# Designing a minibinder for an E. coli DUF2787 protein

How does a small protein grip a surface that is greasy in some places and charged in others? The site on this Escherichia coli DUF2787 family protein mixes hydrophobic side chains, strand backbone, acids and bases. Burying the greasy parts is generally favourable, but every polar group stripped of water needs a new partner.

The target sequence: MPAHKHRITAVTFNFRDPDYSVERGGYHPVEIRLIHQGDEWCLDYATDFGYVGTVYPELEKIIDISWSQGYVWHYCTGDLPLTEVRALYSLWERNFLSYYASGVYTTRVLWES

The starting 66-residue minibinder: QSASLLAELLRALLNGSGGNLEEVEPDEYDDLFADEDEDEDDEVTRQLRRRRRRRLRRRRRRRRRR

A model of the two together, with the target as the first chain:
């Protein structure tokens, strides 16, 4: 935590596979935000991105998980019905943690006040 | 209330327990999504990439509320 910043209220993590590109594929970029509530850091959202498009692919949100607003969204389906939320999140979480443990990401943080 | 493995990892990273964290400044953050080949592009292509990054930034900042 930066010593020169007062009242830090949130932190955003960026997990980037430096080799991820349209041509090579690879591990999707992931953005995860924590907000400071009481004496602890709590999950705000987690977003998974991937290239989409045929003529000139662009990074778009593929999976968007919001604890603060209570939804899980997927690019192909929109908001997930409640009966499917736990299954998708569990699979996504397991894969992300495995990829992180394997060292595929460069991890950066942005502190917010 | 449930203990999330994801939350446990991220809190450990903030406490210095897991790997190297590189801090970035706000004006550098969106560049983390850039493709490394952009420096070789012509001016038109560079303008299109900047426009696309601005759209991505707006989409990231806009959270679903409705």
């Amino acid at each position: 935590m930066p010593a020169h910043k007062h009242r830090i209220t949130a932190v955003t993590f960026n997990f980037r596979d430096p080799d991820y590109s349209v041509e090579r594929g690879g591990y999707h970029p992931v953005e995860i935000r924590l907000i400071h509530q009481g004496d602890e850091w709590c999950l705000d959202y987690a977003t998974d991105f991937g290239y989409v498009g045929t003529v000139y692919p662009e990074l778009e949100k593929i999976i968007d998980i919001s604890w603060s607003q209570g939804y899980v969204w997927h690019y192909c389906t929109g908001d997930l019905p409640l009966t499917e939320v736990r299954a998708l999140y569990s699979l996504w979480e397991r894969n992300f943690l495995s990829y992180y443990a394997s060292g595929v990401y460069t991890t950066r943080v942005l502190w917010e006040s | 209330q449930s203990a999330s493995l994801l939350a446990e990892l991220l809190r450990a990273l903030l406490n210095g327990s897991g790997g190297n964290l590189e801090e970035v400044e706000p004006d550098e953050y969106d560049d983390l999504f850039a493709d490394e080949d952009e420096d070789e592009d012509d001016e038109v292509t560079r303008q299109l990439r900047r426009r696309r990054r601005r759209r991505l930034r707006r989409r990231r900042r806009r959270r679903r509320r409705r």

All structures and binding changes here are computed, and none has been checked by experiment. Each candidate is built on, and compared with, the best so far, which we call the working design. Replacements always refer to the binder.

## E25->R + Y29->K

Q: After E25->R + Y29->K, how well does the binder bind?

A: Far less well, the prediction says. Binder Y29 lies against target T12, N14, E31 and L110, hydrogen bonding to N14 and E31. Lysine retains only the L110 contact, while position 25 just grazes L110 either way. Losing the broad ring is a plausible cause, though the two changes are not separated.

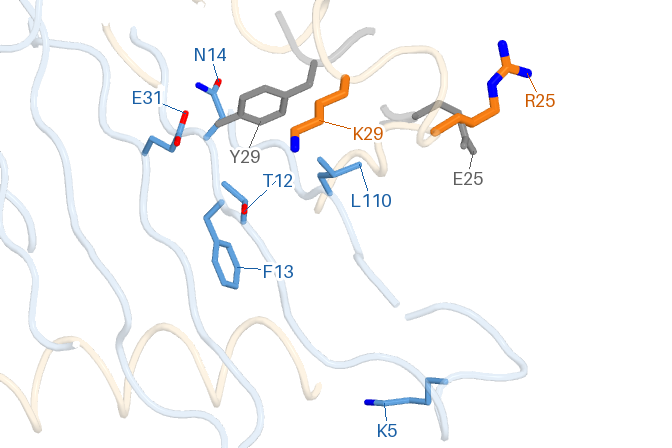
Y29->K and E25->R near target T12, N14, E31 and L110, with old side chains gray, new ones orange and target residues blue. Each close-up shows one of several predicted models, with close polar atoms joined by dashes; the text counts only contacts that most of the models share.

## L5->P + Y29->F

Q: Does L5->P + Y29->F favour or disfavour binding?

A: Neither, as modelled. Phenylalanine gives up tyrosine's hydrogen bonds but still covers target T12, N14 and L110, suggesting that the ring alone can suffice here. In the binder's first helix, proline trades leucine's contact with target L97 for one with E93. The working design is unchanged.

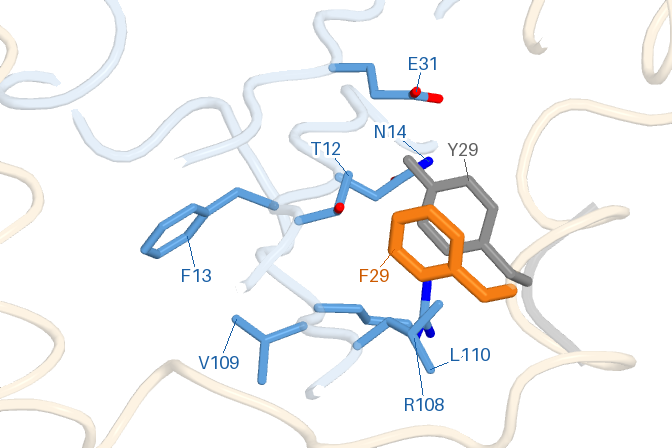
Y29->F beside target T12, F13, N14 and L110.

## L14->I + R60->E

Q: If we swap in L14->I + R60->E, does the binder hold on any differently?

A: Not really, by prediction. Isoleucine, equally hydrophobic, keeps leucine's contacts with target V11, F13, W41 and W111 and adds M1. The charge reversal in the binder's tail removes a salt bridge to target E31 and rests against K61 instead. Neither is kept.

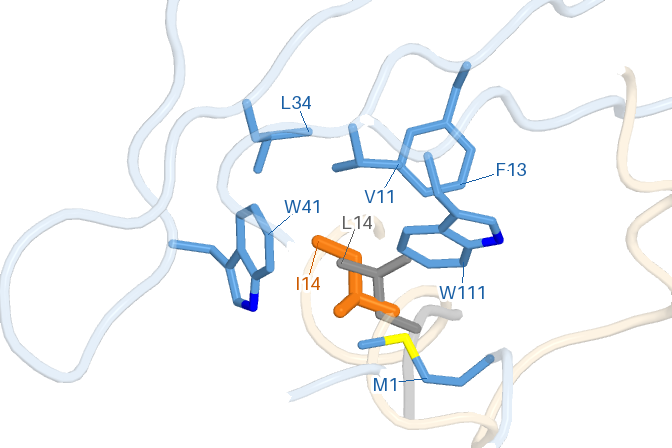
L14->I among target V11, F13, W41 and W111.

## L5->K + R11->Y

Q: How well does the binder bind with L5->K + R11->Y?

A: Probably about as well as before. Tyrosine loses arginine's salt bridge to target E40, but still leans on W41 and hydrogen bonds to its backbone. Lysine only brushes target E93 and L97. The salt bridge and the leucine's packing both look dispensable, but there is no gain to keep.

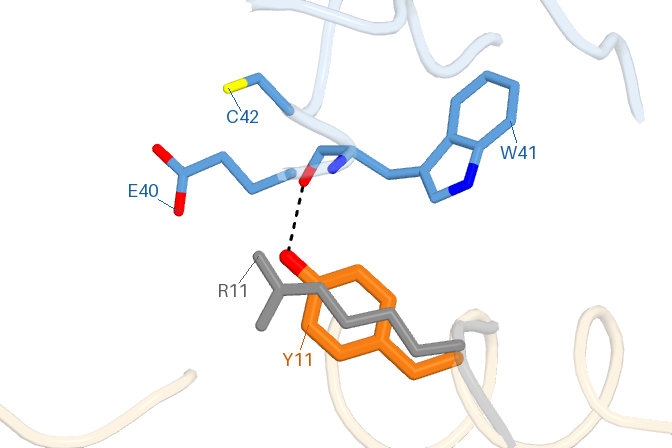
R11->Y next to target E40, W41 and C42.

## E22->S + E25->W

Q: Is E22->S + E25->W favourable or unfavourable for binding?

A: It is predicted to be strongly unfavourable. Binder E22, in a loop, pairs its backbone with target T107 and V109 and forms a salt bridge with R108. With serine these interactions disappear. Tryptophan reaches target M1 and P2, and the binder shifts position. Either replacement could be disrupting the backbone pairing.

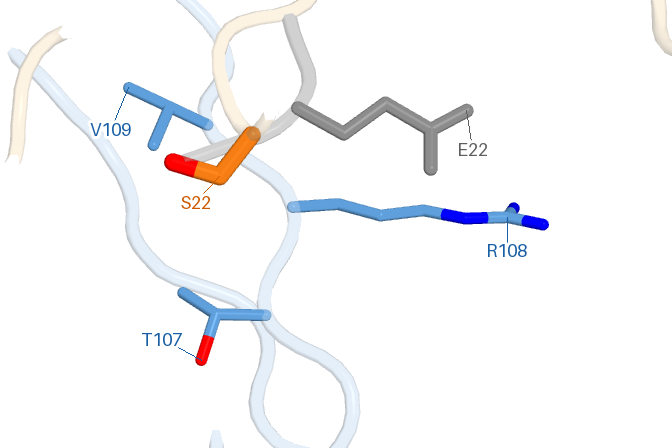
E22->S alongside target T107, R108 and V109.

## E23->D + R64->Y

Q: Does swapping in E23->D + R64->Y change the binder's hold?

A: Yes, it is predicted to hold on better. Binder E23 rests against target V109 and W111; the shorter aspartate hydrogen bonds to W111, perhaps a better use of a carboxylate. Tyrosine finds no stable partner where arginine engaged target Q69, Y71 and D79. Other tail contacts rearrange, with binder R61 taking over Y71 and D79. Either change could be responsible, and both enter the working design.

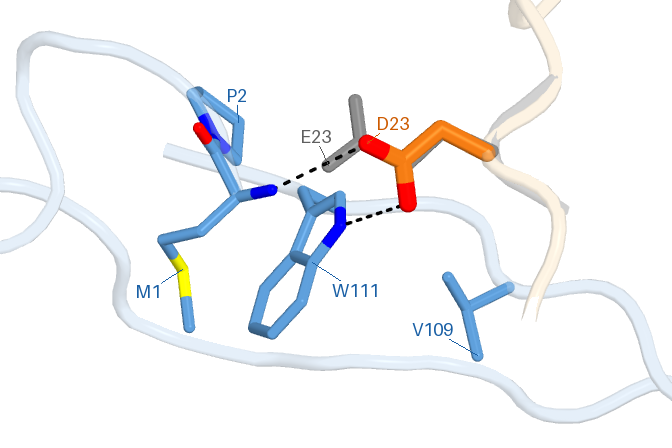
E23->D near target V109 and W111.

## E22->T + V24->W

Q: After E22->T + V24->W, how well does the binder bind?

A: Probably much less well. Threonine keeps the backbone pairing with target V109 but loses T107 and R108. Tryptophan extends beyond valine's contacts to target T12 and N14, just where binder Y29 sits. The binder shifts, and Y29 loses its packing on T12, N14 and L110, so the larger ring may be crowding out its neighbour.

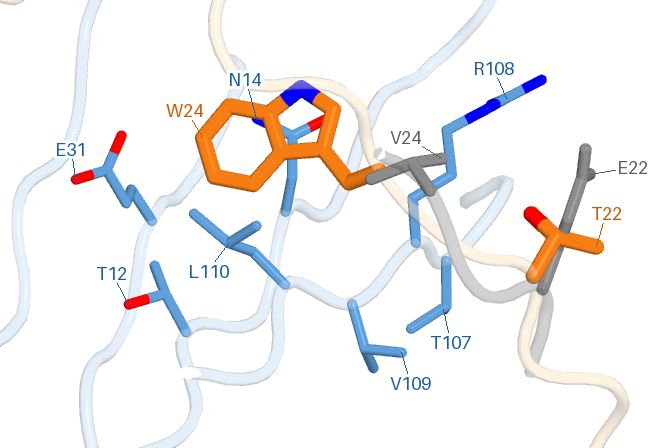
V24->W and E22->T against target T12, N14 and T107 through L110.

## E25->D + L32->A

Q: Does E25->D + L32->A help or hinder binding?

A: It hinders binding greatly in the model. L32, in the binder's second helix, lies against target N14 and R108 and makes a backbone hydrogen bond to R16. Alanine hardly reaches any of them, which may explain the drop. Position 25 still only grazes target L110, yet all three candidates altering it fare badly, so it cannot be assumed harmless.

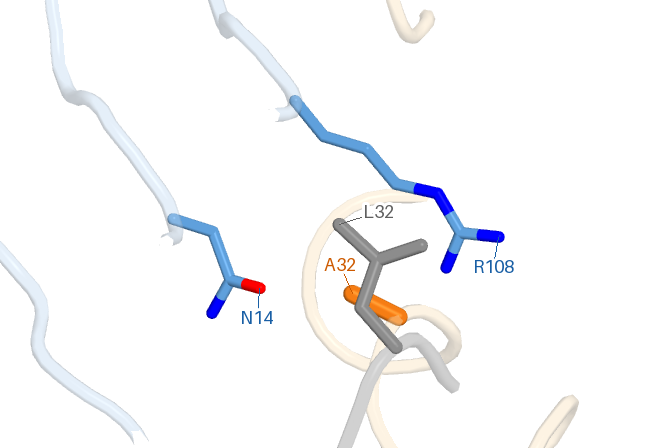
L32->A beside target N14 and R108.

## L13->F + R60->G

Q: If we swap in L13->F + R60->G, is the hold any different?

A: Yes, the predicted hold is far weaker. Phenylalanine keeps leucine's contacts with target F13 and Y100 and adds F15. Glycine erases salt bridges to target E31 and D64 and hydrogen bonds to Y45 and T47. Binder R60 has more polar partners now than when glutamate was tolerated there, which could explain the difference. Glycine's flexibility or phenylalanine's bulk may also contribute.

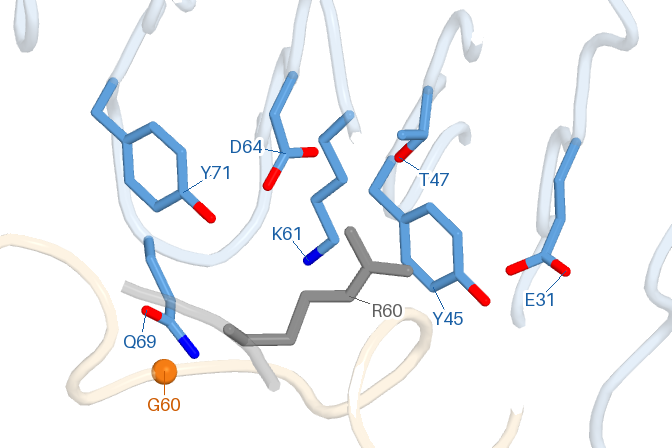
R60->G near target E31, Y45, T47 and D64.

## E22->Q + L56->V

Q: How well does the binder bind after E22->Q + L56->V?

A: About as well as before, by computation. Unlike serine and threonine, glutamine preserves backbone pairing with both target T107 and V109 and still lies along R108, adding a hydrogen bond. This hints that length matters more than charge at binder position 22. Valine keeps contact with target E60 but loses F49. The working design stands.

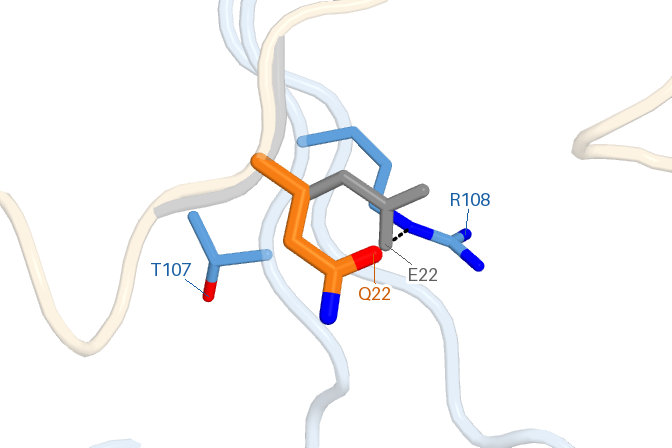
E22->Q beside target T107 and R108.

## L56->M + R61->P

Q: Does L56->M + R61->P favour or disfavour binding?

A: It is predicted to favour binding. In the binder's fourth helix, flexible methionine keeps leucine's packing on target F49 and E60, gaining L59 and losing K61. Proline gives up arginine's contacts with target Y71, W73 and D79, but may usefully stiffen the tail. Far away, binder Q1 picks up target C42 and L43. The credit cannot be divided, and both replacements are carried forward.

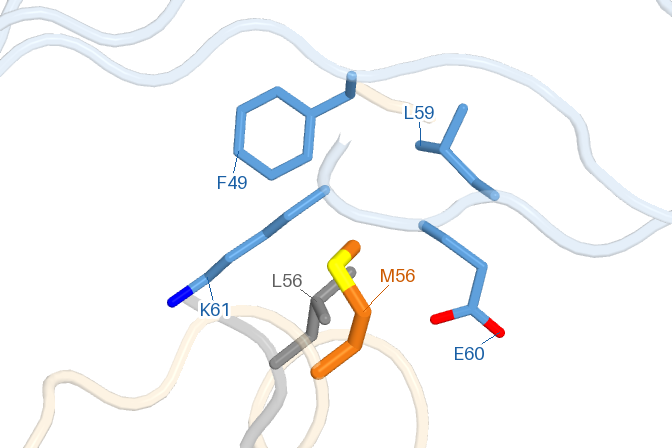
L56->M among target F49, L59, E60 and K61.

## L21->V + Y29->F

Q: With L21->V + Y29->F swapped in, does the binder hold on differently?

A: Yes, it is expected to lose some hold. Valine touches target T107 and V109 just as leucine does, though binder E22 stops packing against target R108. Phenylalanine keeps T12, N14 and L110 but loses E31. The missing hydroxyl is a suspect, although the starting design tolerated its removal.

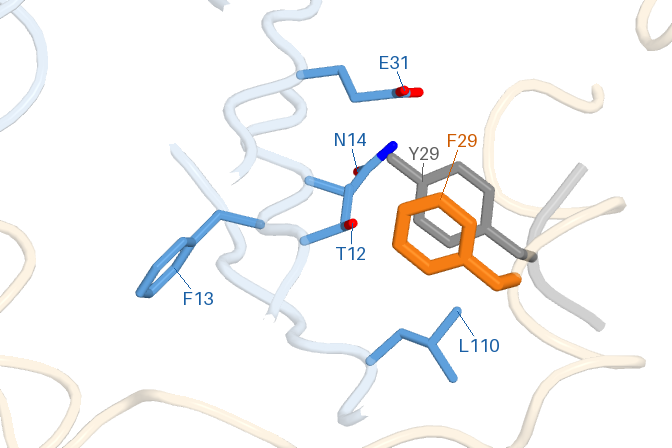
Y29->F near target T12, N14, E31 and L110.

## Q1->N + L21->V

Q: After Q1->N + L21->V, how well does the binder bind?

A: Probably much as before, so neither is adopted. Asparagine loses glutamine's contacts with target C42, L43 and W67, suggesting that these contribute little. Valine again preserves T107 and V109, which points towards Y29->F as the cost in the previous candidate.

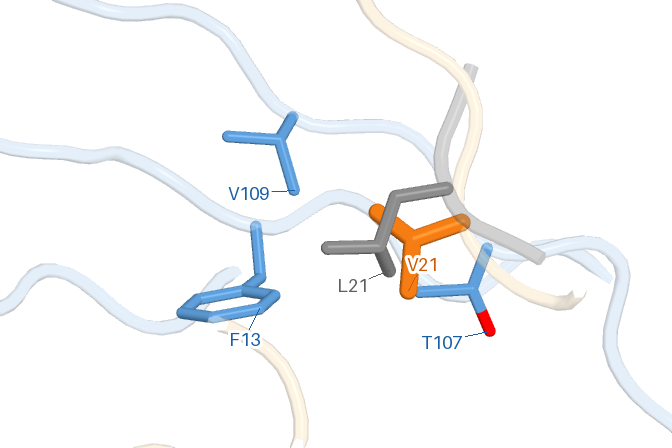
L21->V beside target F13, T107 and V109.

## L5->P + Y29->F on the current working design

Q: Does L5->P + Y29->F now favour or disfavour binding?

A: It disfavours binding in this prediction. Proline again moves from target L97 to E93. Phenylalanine keeps all of tyrosine's packing partners but cannot hydrogen bond to target E31. The same pair was neutral in the starting design, so its effect seems to depend on the rest of the binder; the contacts do not show why.

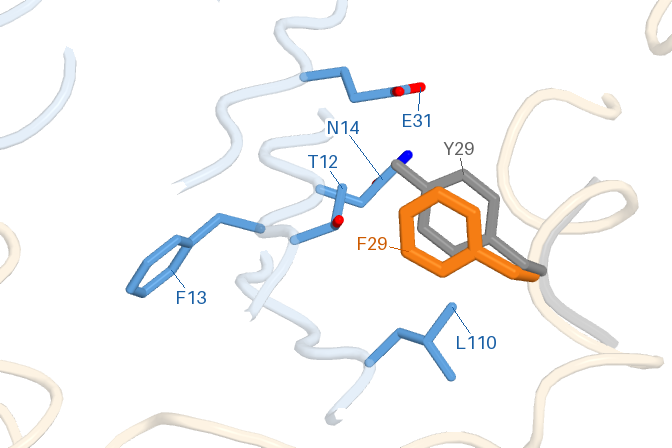
Y29->F against target T12, N14, E31 and L110.

## R62->T + R66->K

Q: If we swap in R62->T + R66->K, does the hold change?

A: Not appreciably, as computed. Binder position 62 only skims target Q69 with either side chain, and position 66 has no lasting partner. Binder Q1 loses its links to target C42 and L43, again without apparent cost. The working design stays.

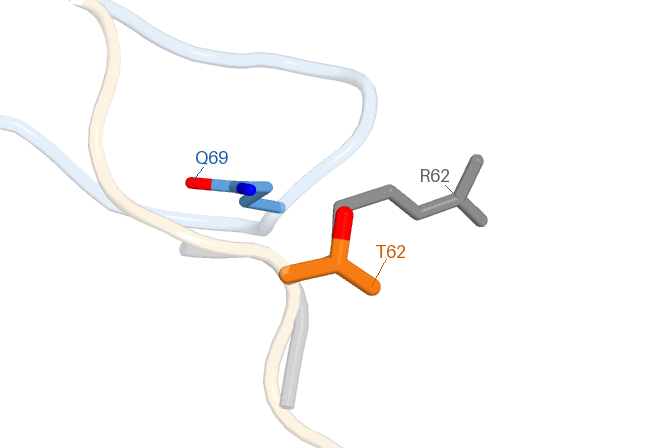
R62->T near target Q69.

## L5->P + L21->V

Q: How well does the binder bind with L5->P + L21->V?

A: Probably about as well as the working design, which is retained. Proline touches target E93 instead of L97, and valine maintains T107 and V109. Each has accompanied Y29->F in a predicted loss, so their neutrality together strengthens the case that the tyrosine hydroxyl matters in this design.

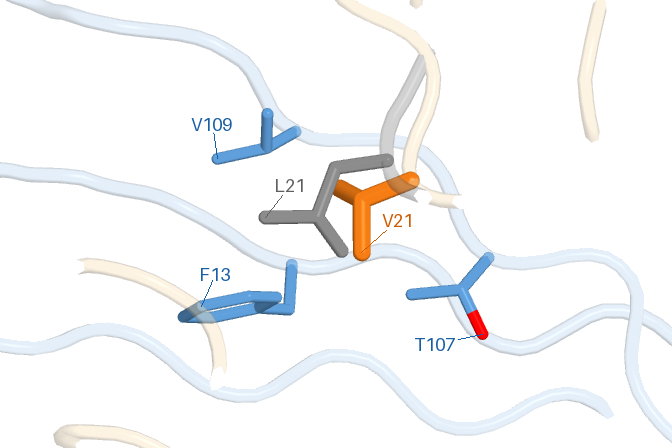
L21->V against target F13, T107 and V109.

## S2->N + Y29->F

Q: Is S2->N + Y29->F good or bad for binding?

A: It is predicted to disfavour binding heavily. Binder position 2 has no stable target contact before or after, though neighbouring Q1 loses its links to target C42 and L43. Phenylalanine once more keeps the packing and forfeits the hydrogen bond to target E31. That fits the recent pattern, but does not explain why this drop is so large.

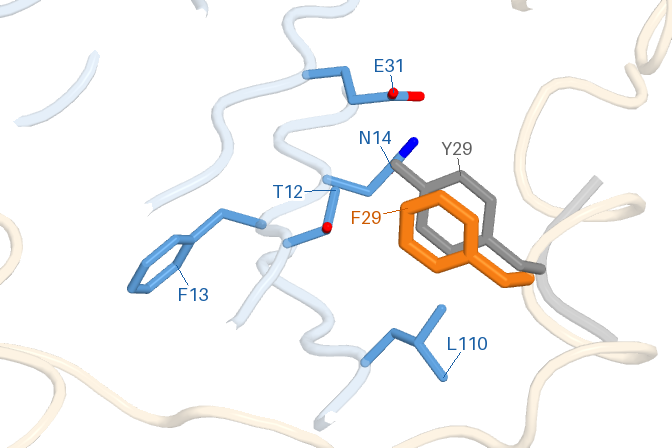
Y29->F beside target T12, N14, E31 and L110.

## What this target wants from a binder

The best design carries E23->D + L56->M + R61->P + R64->Y. It is predicted to bind far better than the start, with a confidently modelled interface.

Its sequence: QSASLLAELLRALLNGSGGNLEDVEPDEYDDLFADEDEDEDDEVTRQLRRRRRRRMRRRRPRRYRR

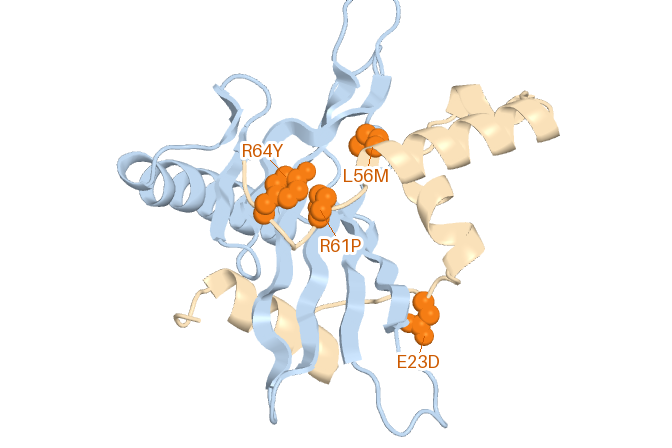
The final complex, with the target pale blue, the binder pale orange and side chains that differ from the start as orange spheres.

The predictions favour a hydrophobic face on the binder's first helix. L6, L9, L10, L13 and L14 cover a target patch that includes F13, I32, W41, F96 and Y100, although L6, L9 and L10 are never varied. Binder positions 5 and 11 are more forgiving.

Along target T107 to V109, the models favour intact backbone pairing, with a long glutamate or glutamine at binder position 22, a compact valine at 24 and the original glutamate at 25. Aspartate at 23, hydrogen bonding to target W111, belongs to one improving pair. The second helix does best with leucine at 32 and tyrosine at 29, whose ring covers target T12, N14 and L110 while its hydroxyl reaches E31.

Further along, the favoured binder places methionine 56 against target F49 and L59, followed by proline at 61 and tyrosine at 64, none of them tested alone. Its R57, R59 and R60 meet target E31, D64 and D79, respectively.

The changes to avoid are those that accompany predicted losses: removing the ring or hydroxyl at binder position 29, a short side chain at 22 or 32, a bulky one at 24, replacements at 25, and glycine at 60 together with phenylalanine at 13. Since every replacement comes in a pair, these preferences remain inferences from the models.